Refining a minibinder against a cupin domain-containing protein

The starting design is a 66-residue minibinder that lays its first strand and its helix against the strands of a cupin domain-containing protein from a Candidatus Bathyarchaeota archaeon.

Target sequence: MGFKLDEWGSFLKVGTGYATDVDGKWCSFLETKKGAYRGNHIHPCDQYTVLLGGSAMVVKEINGQLIEYPMTENEVHVTPKGVAHILVPLEDAILYEWWQGPFEAEPCPGVFDEYTKNRDGPSD

Starting design: MKKELRKRTFKLNGVATTLTIYELPNGGYLVEAKYSDEPEPAIYISSGDKKELAYIIIKAVLRRLN

A model of the two together, with the target as the first chain:
């Protein structure tokens, strides 16, 4: 399970998260701290992300290249199924996300090393 | 006797929104959602089940997101 309900500041270097299944679709309200990341994997269903506050980008691997997509507040960002991605906050970010199905993720080792090596990840 | 656990302010489609999460004496949770364009906050209450807490937080966001 990729998300953990908030343990109130003592648990997650990445930021607090609240997530549950709603009618077969995984939904989450997330804080992601500057200096952390989320994602770094591939989903088998489409993922929708909305930046509610702060600043972040999504980085995707497309045709062997890493492409950075700065997010616009309150616009829906789509990560299609099968696309390796990582969420990289540029300032502490508040996000809302949902998937067209349950939360499932496959690792994509070696793809986003440039973005993970100096950042805290959702290990766990 | 509720205990404030977390408070966050952000915008939902241009509406300044403050979510405050409290722990209740019985171990449940209360989420107060204050939207700048509504005169009264929305109040949501859950048991101590953290999946229920997540659900009421998501409901508070979805009330104004779209």
């Amino acid at each position: 399970m990729g998300f953990k309900l908030d343990e109130w500041g003592s648990f997650l270097k990445v930021g607090t998260g609240y997530a549950t299944d709603v009618d077969g679709k995984w939904c989450s309200f997330l804080e992601t701290k500057k200096g952390a990341y989320r994602g770094n994997h591939i989903h088998p269903c489409d993922q929708y992300t909305v930046l509610l506050g702060g600043s972040a980008m999504v980085v995707k691997e497309i045709n062997g290249q890493l492409i950075e997509y700065p997010m616009t507040e309150n616009e829906v960002h789509v990560t299609p199924k099968g696309v390796a991605h990582i969420l990289v906050p540029l300032e502490d970010a508040i996000l809302y996300e949902w998937w067209q199905g349950p939360f499932e993720a496959e690792p994509c080792p070696g793809v986003f090393d440039e973005y993970t090596k100096n950042r805290d990840g959702p290990s766990d | 006797m509720k205990k404030e656990l977390r408070k966050r302010t952000f915008k939902l489609n241009g509406v300044a929104t403050t979510l405050t999460i409290y722990e209740l004496p019985n171990g449940g949770y209360l989420v107060e959602a204050k939207y700048s364009d509504e005169p009264e906050p929305a109040i949501y209450i859950s048991s101590g089940d953290k999946k229920e807490l997540a659900y009421i937080i998501i409901k508070a966001v979805l009330r104004r997101l779209n």

On the binder's first strand, Arg6 and Arg8 form salt bridges with target Glu31, while Phe10 and Leu12 meet a hydrophobic patch around target Leu52. The helix covers target Tyr18, Thr20, Phe29 and Tyr96. All structures and binding changes here are computed predictions, not measurements. Each step modifies the best design so far, and only improvements are carried forward.

Step 1 combines L5I, at a first-strand position with no steady target contact, and Y55W, where the helix tyrosine rests on target Thr20 and Val22. With both in the binder, predicted affinity falls sharply. The variant has no reliable bound pose, so neither substitution can be singled out, although tryptophan may be too bulky here.

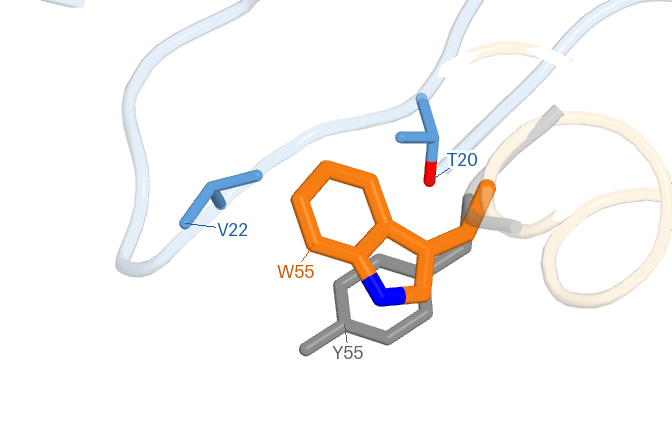
Y55W beside target Thr20 and Val22, with the old side chain gray, the new one orange and target residues blue. These views use one predicted model apiece and draw its polar contacts as dashes; a bond that most other predictions lack is treated as absent in the text.

Step 2, F10E, replaces the first-strand ring that lies against target Phe29, Leu52 and Ile94. Relative to the best design so far, it greatly weakens the modelled association. No convincing complex emerges, probably because burying a carboxylate among hydrophobic side chains strips it of water without offering a partner.

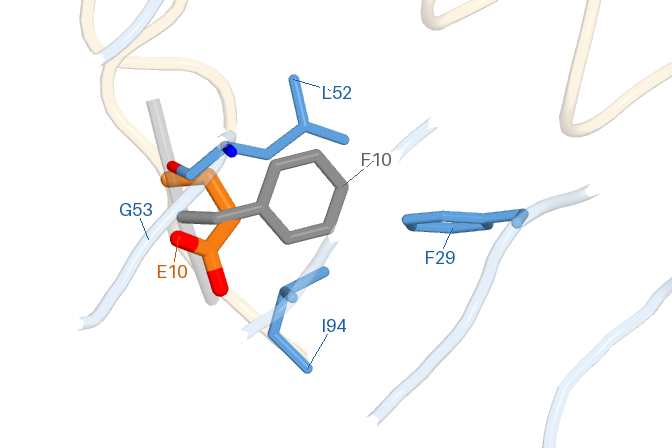
F10E with target Phe29, Leu52 and Ile94.

Step 3, I45E, changes a fourth-strand residue that makes no lasting contact with the target. The predicted verdict is an improved binder, and I45E is kept. Glu45 makes no lasting contact either, so the contacts do not explain the gain.

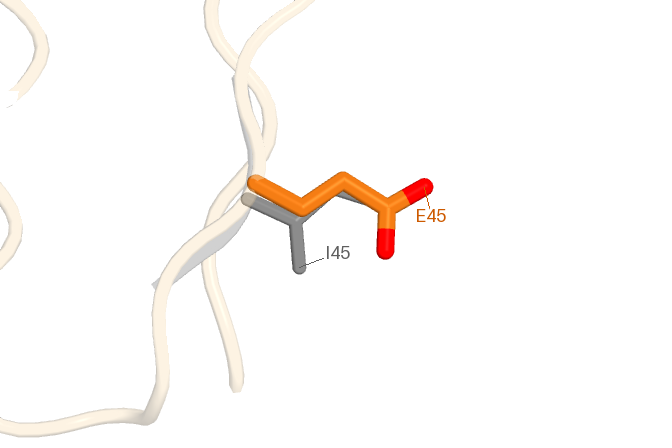
I45E, with no target residue near enough to draw.

Step 4, A54S, adds a hydroxyl to a helix residue nestled against target Tyr18, Ala19 and Thr20. Predicted affinity holds, and alanine stays. Serine hydrogen-bonds to the backbone of target Ala19 but gives up the packing on Thr20, perhaps an even trade.

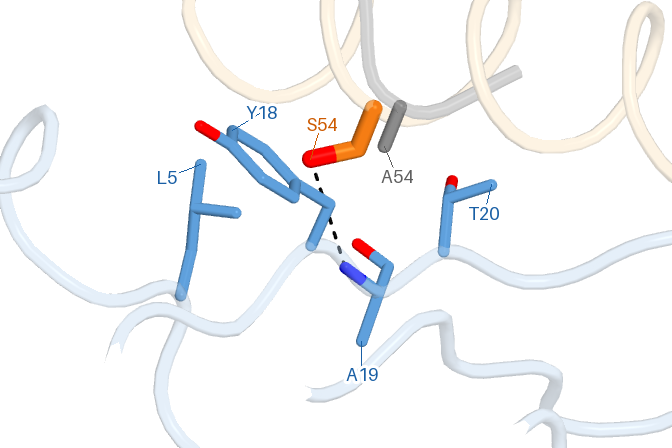
A54S with target Tyr18, Ala19 and Thr20.

Step 5 pairs K11Y with Y29V. The binder's Lys11 touches target Glu73 and makes backbone hydrogen bonds with Leu52 and Asn74, while its third-strand Tyr29 has no steady contact. Together the substitutions severely weaken the computed association. The binder cannot be placed with confidence, and the cause could lie in the strand pairing, its own fold or both.

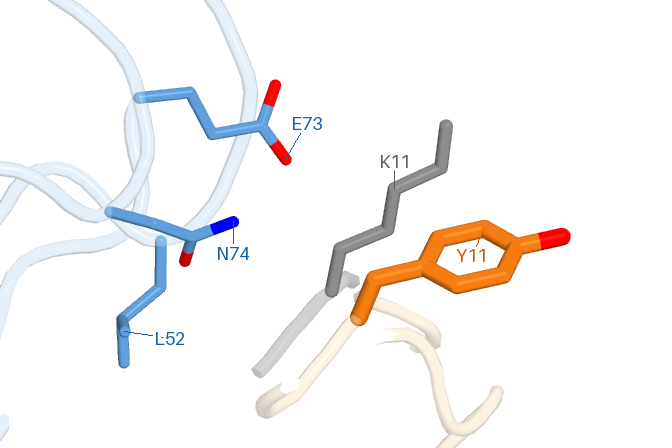
K11Y with target Leu52, Glu73 and Asn74.

Step 6 shortens two binder leucines through L5V and L53V. Only Leu53, on the helix, has a regular partner, target Tyr18. The prediction is an impaired binder. Val53 hardly reaches that ring, and binder Arg6 loses its hydrogen bond to it, although Ile58 gains contact with target Ala19. A looser hold on Tyr18 is a plausible cause, but L5V may contribute.

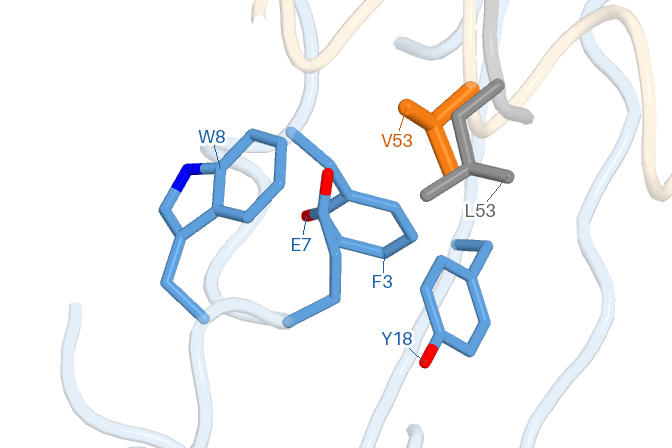
L53V with target Trp8 and Tyr18.

Step 7, L62Q, puts an amide where a helix leucine leans on target Tyr96. Predicted affinity rises, and L62Q joins I45E. Gln62 hydrogen-bonds to the tyrosine, suggesting that a polar partner suits this spot while neighbouring binder residues cover the ring.

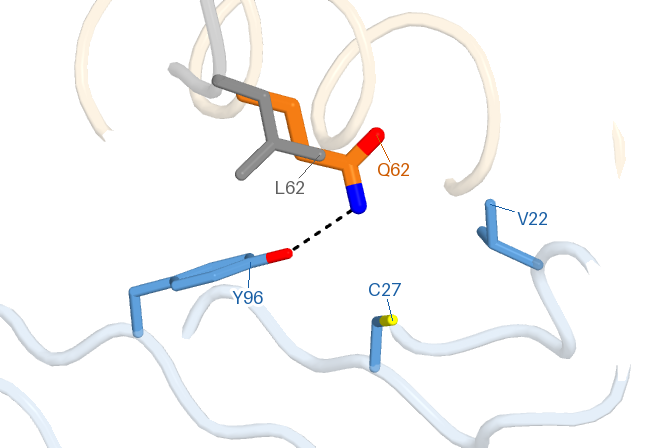
L62Q with target Val22, Cys27 and Tyr96.

Step 8, G14N, replaces a loop glycine that only grazes target Asn74. The modelled association is essentially unaltered, so glycine stays. Asn14 makes a backbone hydrogen bond to Asn74, possibly offset by binder Leu53 and Leu65 losing their contacts with target Tyr18 and Leu52, respectively.

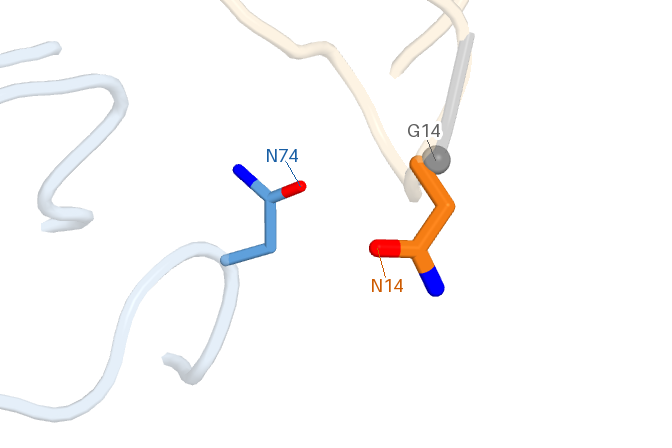
G14N with target Asn74.

Step 9 combines G14N with I57V, which trims a helix residue lying on target Tyr18 and Phe29. The computed verdict is an equivalent binder, and neither is adopted. The loop hydrogen bond reappears and Val57 retains both aromatic partners, so the missing methyl group seems dispensable.

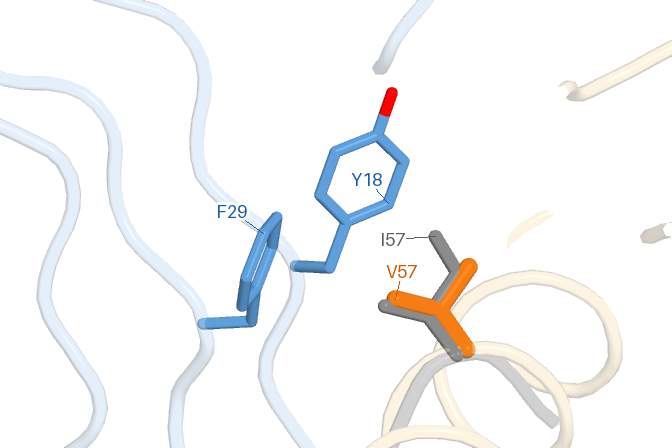
I57V with target Tyr18 and Phe29.

Step 10, F10D, places a short acid where the phenyl ring meets target Phe29, Leu52 and Ile94. Expected affinity drops steeply. No dependable pose is found, and, as with glutamate, the likely reason is that a charge has replaced hydrophobic packing.

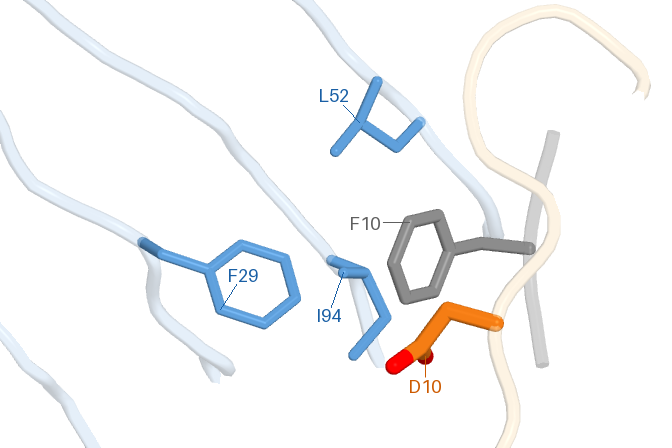
F10D with target Phe29, Leu52 and Ile94.

Step 11 makes N13Y and Y55N. Binder Asn13, in a loop, has a backbone hydrogen bond to target Asn74, and Tyr55 covers target Thr20 and Val22. The pair greatly weakens the predicted association. Tyr13 keeps its bond and adds packing on Asn74, while Asn55 hydrogen-bonds to Thr20 but leaves Val22. Binder Lys11 also loses its backbone bond with target Leu52. These losses may outweigh the gains, though neither substitution is tested alone.

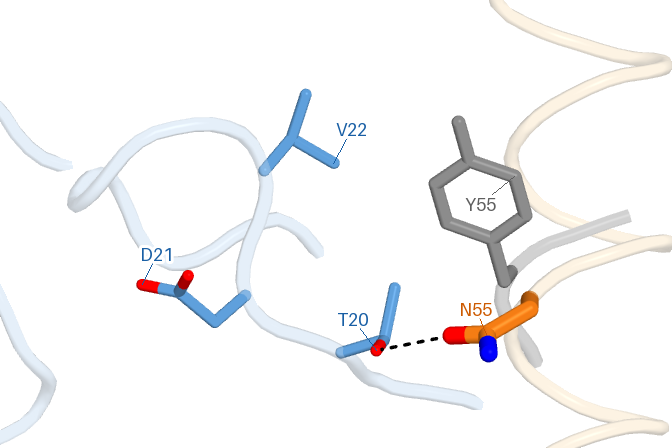
Y55N with target Thr20, Asp21 and Val22.

Step 12, F10N, swaps the ring on target Phe29, Leu52 and Ile94 for a neutral amide. The prediction is a badly impaired binder. Asn10 reaches only Ile94, and the backbone bond from binder Lys11 to Leu52 disappears. Charge alone therefore cannot account for the results at position 10, which appears to need a large hydrophobic group.

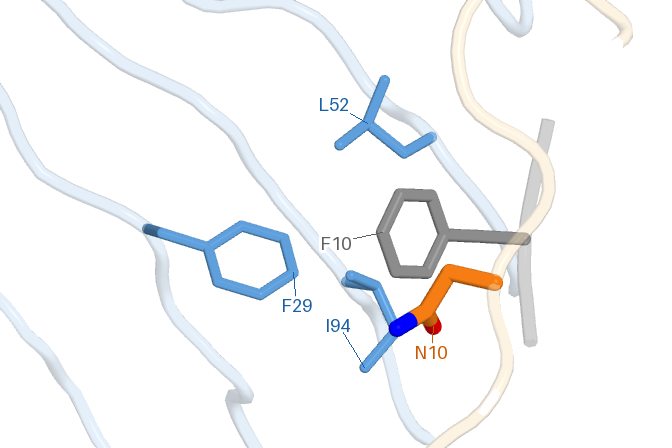
F10N with target Phe29, Leu52 and Ile94.

Step 13, A54H, introduces a ring where a methyl group faces target Tyr18, Ala19 and Thr20. Computed affinity falls. His54 bonds to the Ala19 backbone and reaches target Leu5 but leaves Thr20, and binder Asn13, Leu53 and Leu65 lose contacts as others form. The larger side chain probably shifts how the binder sits.

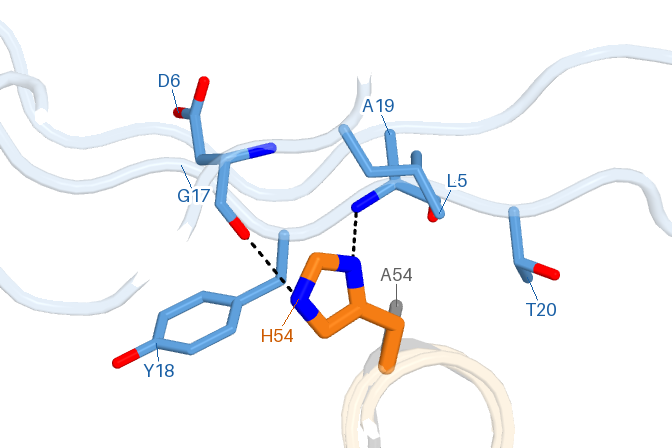
A54H with target Leu5, Tyr18, Ala19 and Thr20.

Step 14 changes the helix through K50Q and I58F. Binder Lys50 merely brushes target Asp6 and Glu7, whereas Ile58 fits against target Ala19, Cys27 and Tyr96. The modelled association becomes far weaker. No trustworthy pose remains; crowding by Phe58 is a reasonable guess, but K50Q cannot be excluded.

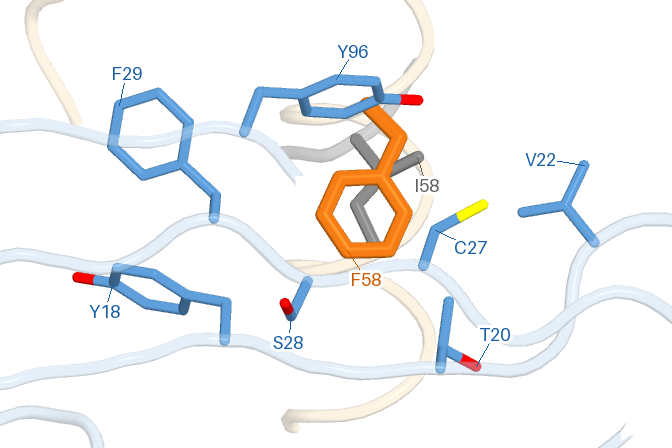
I58F with target Cys27, Phe29 and Tyr96.

Step 15, A54V, sets a branched side chain in alanine's place against target Tyr18, Ala19 and Thr20. The predicted verdict is a much poorer binder. Val54 keeps those partners and adds target Phe3 and Leu5, yet binder Arg8, Lys11 and Ile21 lose contacts. Valine fares worse than the larger histidine, perhaps because branching next to the backbone suits neither a helix nor a tight space.

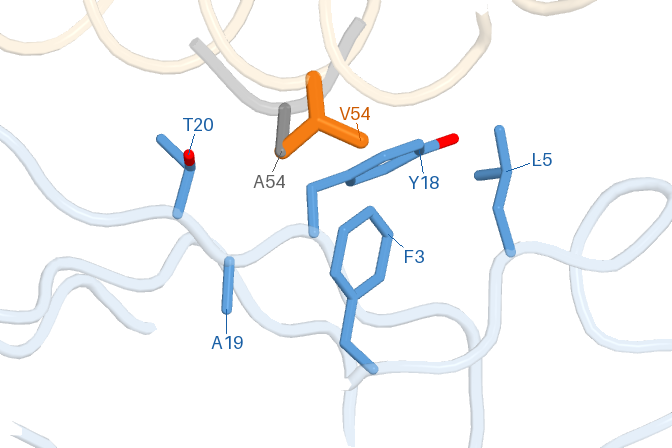
A54V with target Phe3, Leu5, Tyr18, Ala19 and Thr20.

Step 16 unites G14N, at the glycine skirting target Asn74, with A54S, at the alanine on target Tyr18, Ala19 and Thr20. Predicted affinity rises, and both are kept. Asn14 makes its backbone bond to Asn74, Ser54 bonds to Ala19 while now retaining Thr20, and binder Leu53 gains target Trp8. Each was neutral alone, so small benefits may be adding up, although the earlier serine trial also lacked Gln62.

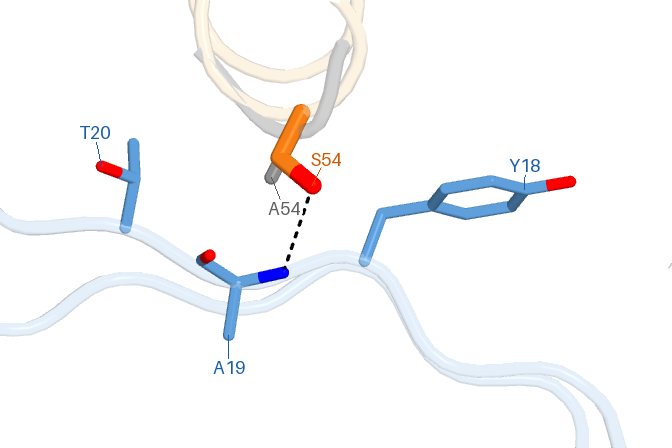
A54S with target Tyr18, Ala19 and Thr20.

Step 17, K11E, reverses the charge of the residue that makes backbone bonds with target Leu52 and Asn74. It weakens the computed association. Glu11 scarcely meets either, and binder Asn14 loses its bond to Asn74. Repulsion from nearby target Glu73 may be responsible, which would let a side chain undo bonds made by the backbone.

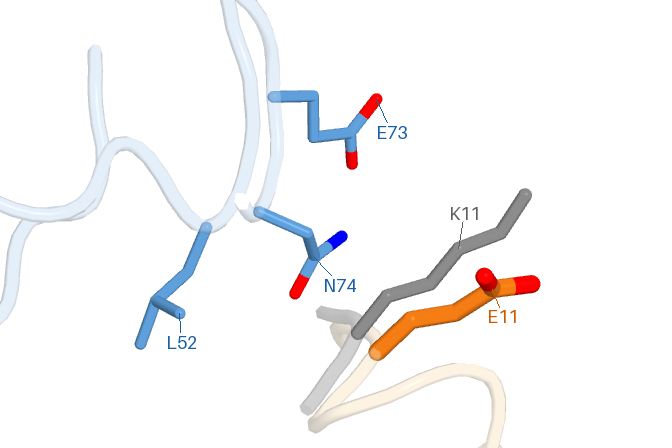
K11E with target Leu52, Glu73 and Asn74.

Step 18, K51L, replaces a helix lysine in marginal contact with target Thr20. The prediction is an impaired binder. Leu51 only skims target Ala19 and Thr20, while binder Arg6, Leu53 and Ser54 lose contacts with target Tyr18, Trp8 and Thr20, respectively. Leucine seems to unsettle the interface without finding a surface to cover.

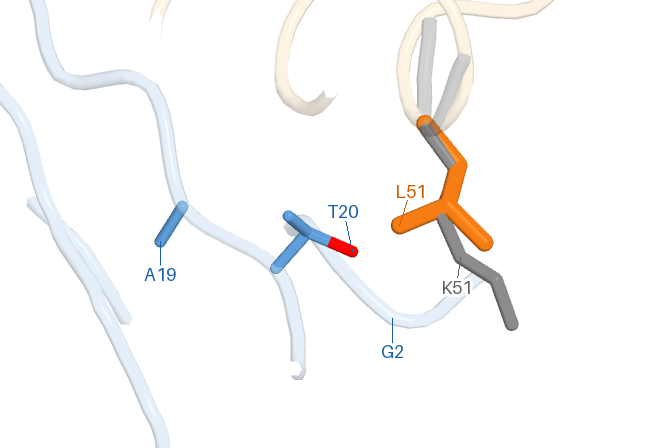
K51L with target Gly2, Ala19 and Thr20.

Step 19, L12E, puts an acid where a first-strand leucine touches target Leu52. Expected affinity falls sharply. No bound arrangement is predicted with confidence, probably because this hydrophobic patch accommodates charge poorly.

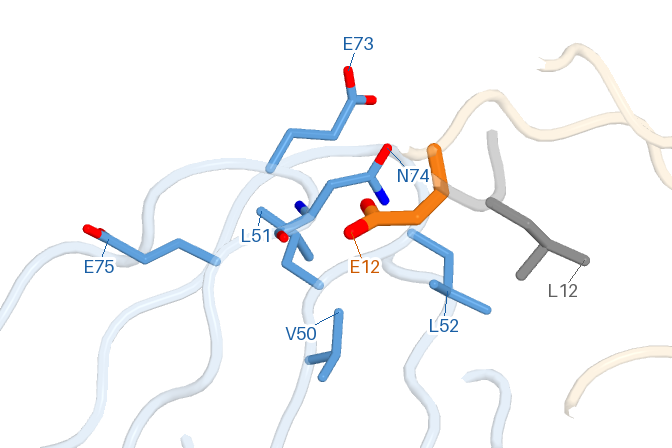
L12E, laid onto the earlier design's pose, with target Leu52, Glu73, Asn74 and Glu75.

The best design overall comes from step 16 and carries G14N, I45E, A54S and L62Q. It has a confidently modelled interface and is predicted to bind far better than the start.

Final design: MKKELRKRTFKLNNVATTLTIYELPNGGYLVEAKYSDEPEPAIYESSGDKKELSYIIIKAVQRRLN

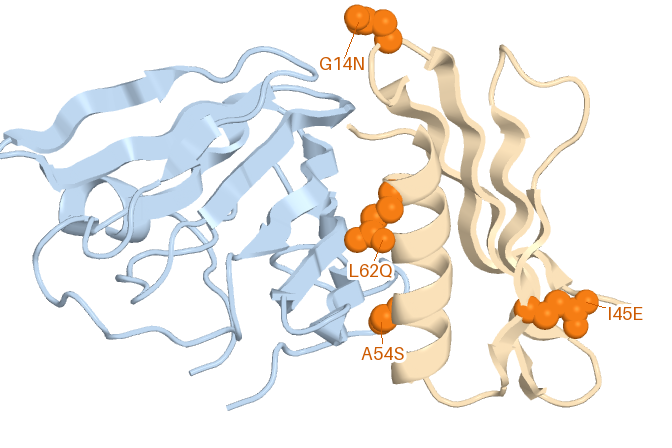
The final complex, with the target pale blue, the binder pale orange and the side chains that differ from the start as orange spheres.

Against this target, the predictions favor a first strand with a large hydrophobic residue at position 10, covering target Phe29, Leu52 and Ile94, and leucine at 12. Around them, binder Arg6 and Arg8 pair with target Glu31, Lys11 joins backbones with target Leu52, and Lys11, Asn13 and Asn14 make backbone hydrogen bonds to target Asn74.

On the helix, they favor a small residue at 54, best as serine together with Asn14, hydrophobic side chains at 57, 58 and 61 over the target's aromatic rings, and glutamine at 62 to bond with target Tyr96. Leu53, Tyr55 and Ile58 are worth retaining, though that evidence comes from paired substitutions. Glutamate is favored at 45, away from the interface. The predictions argue against polar residues at 10, acids at 10 through 12, leucine at 51, and bulky or branched side chains at 54.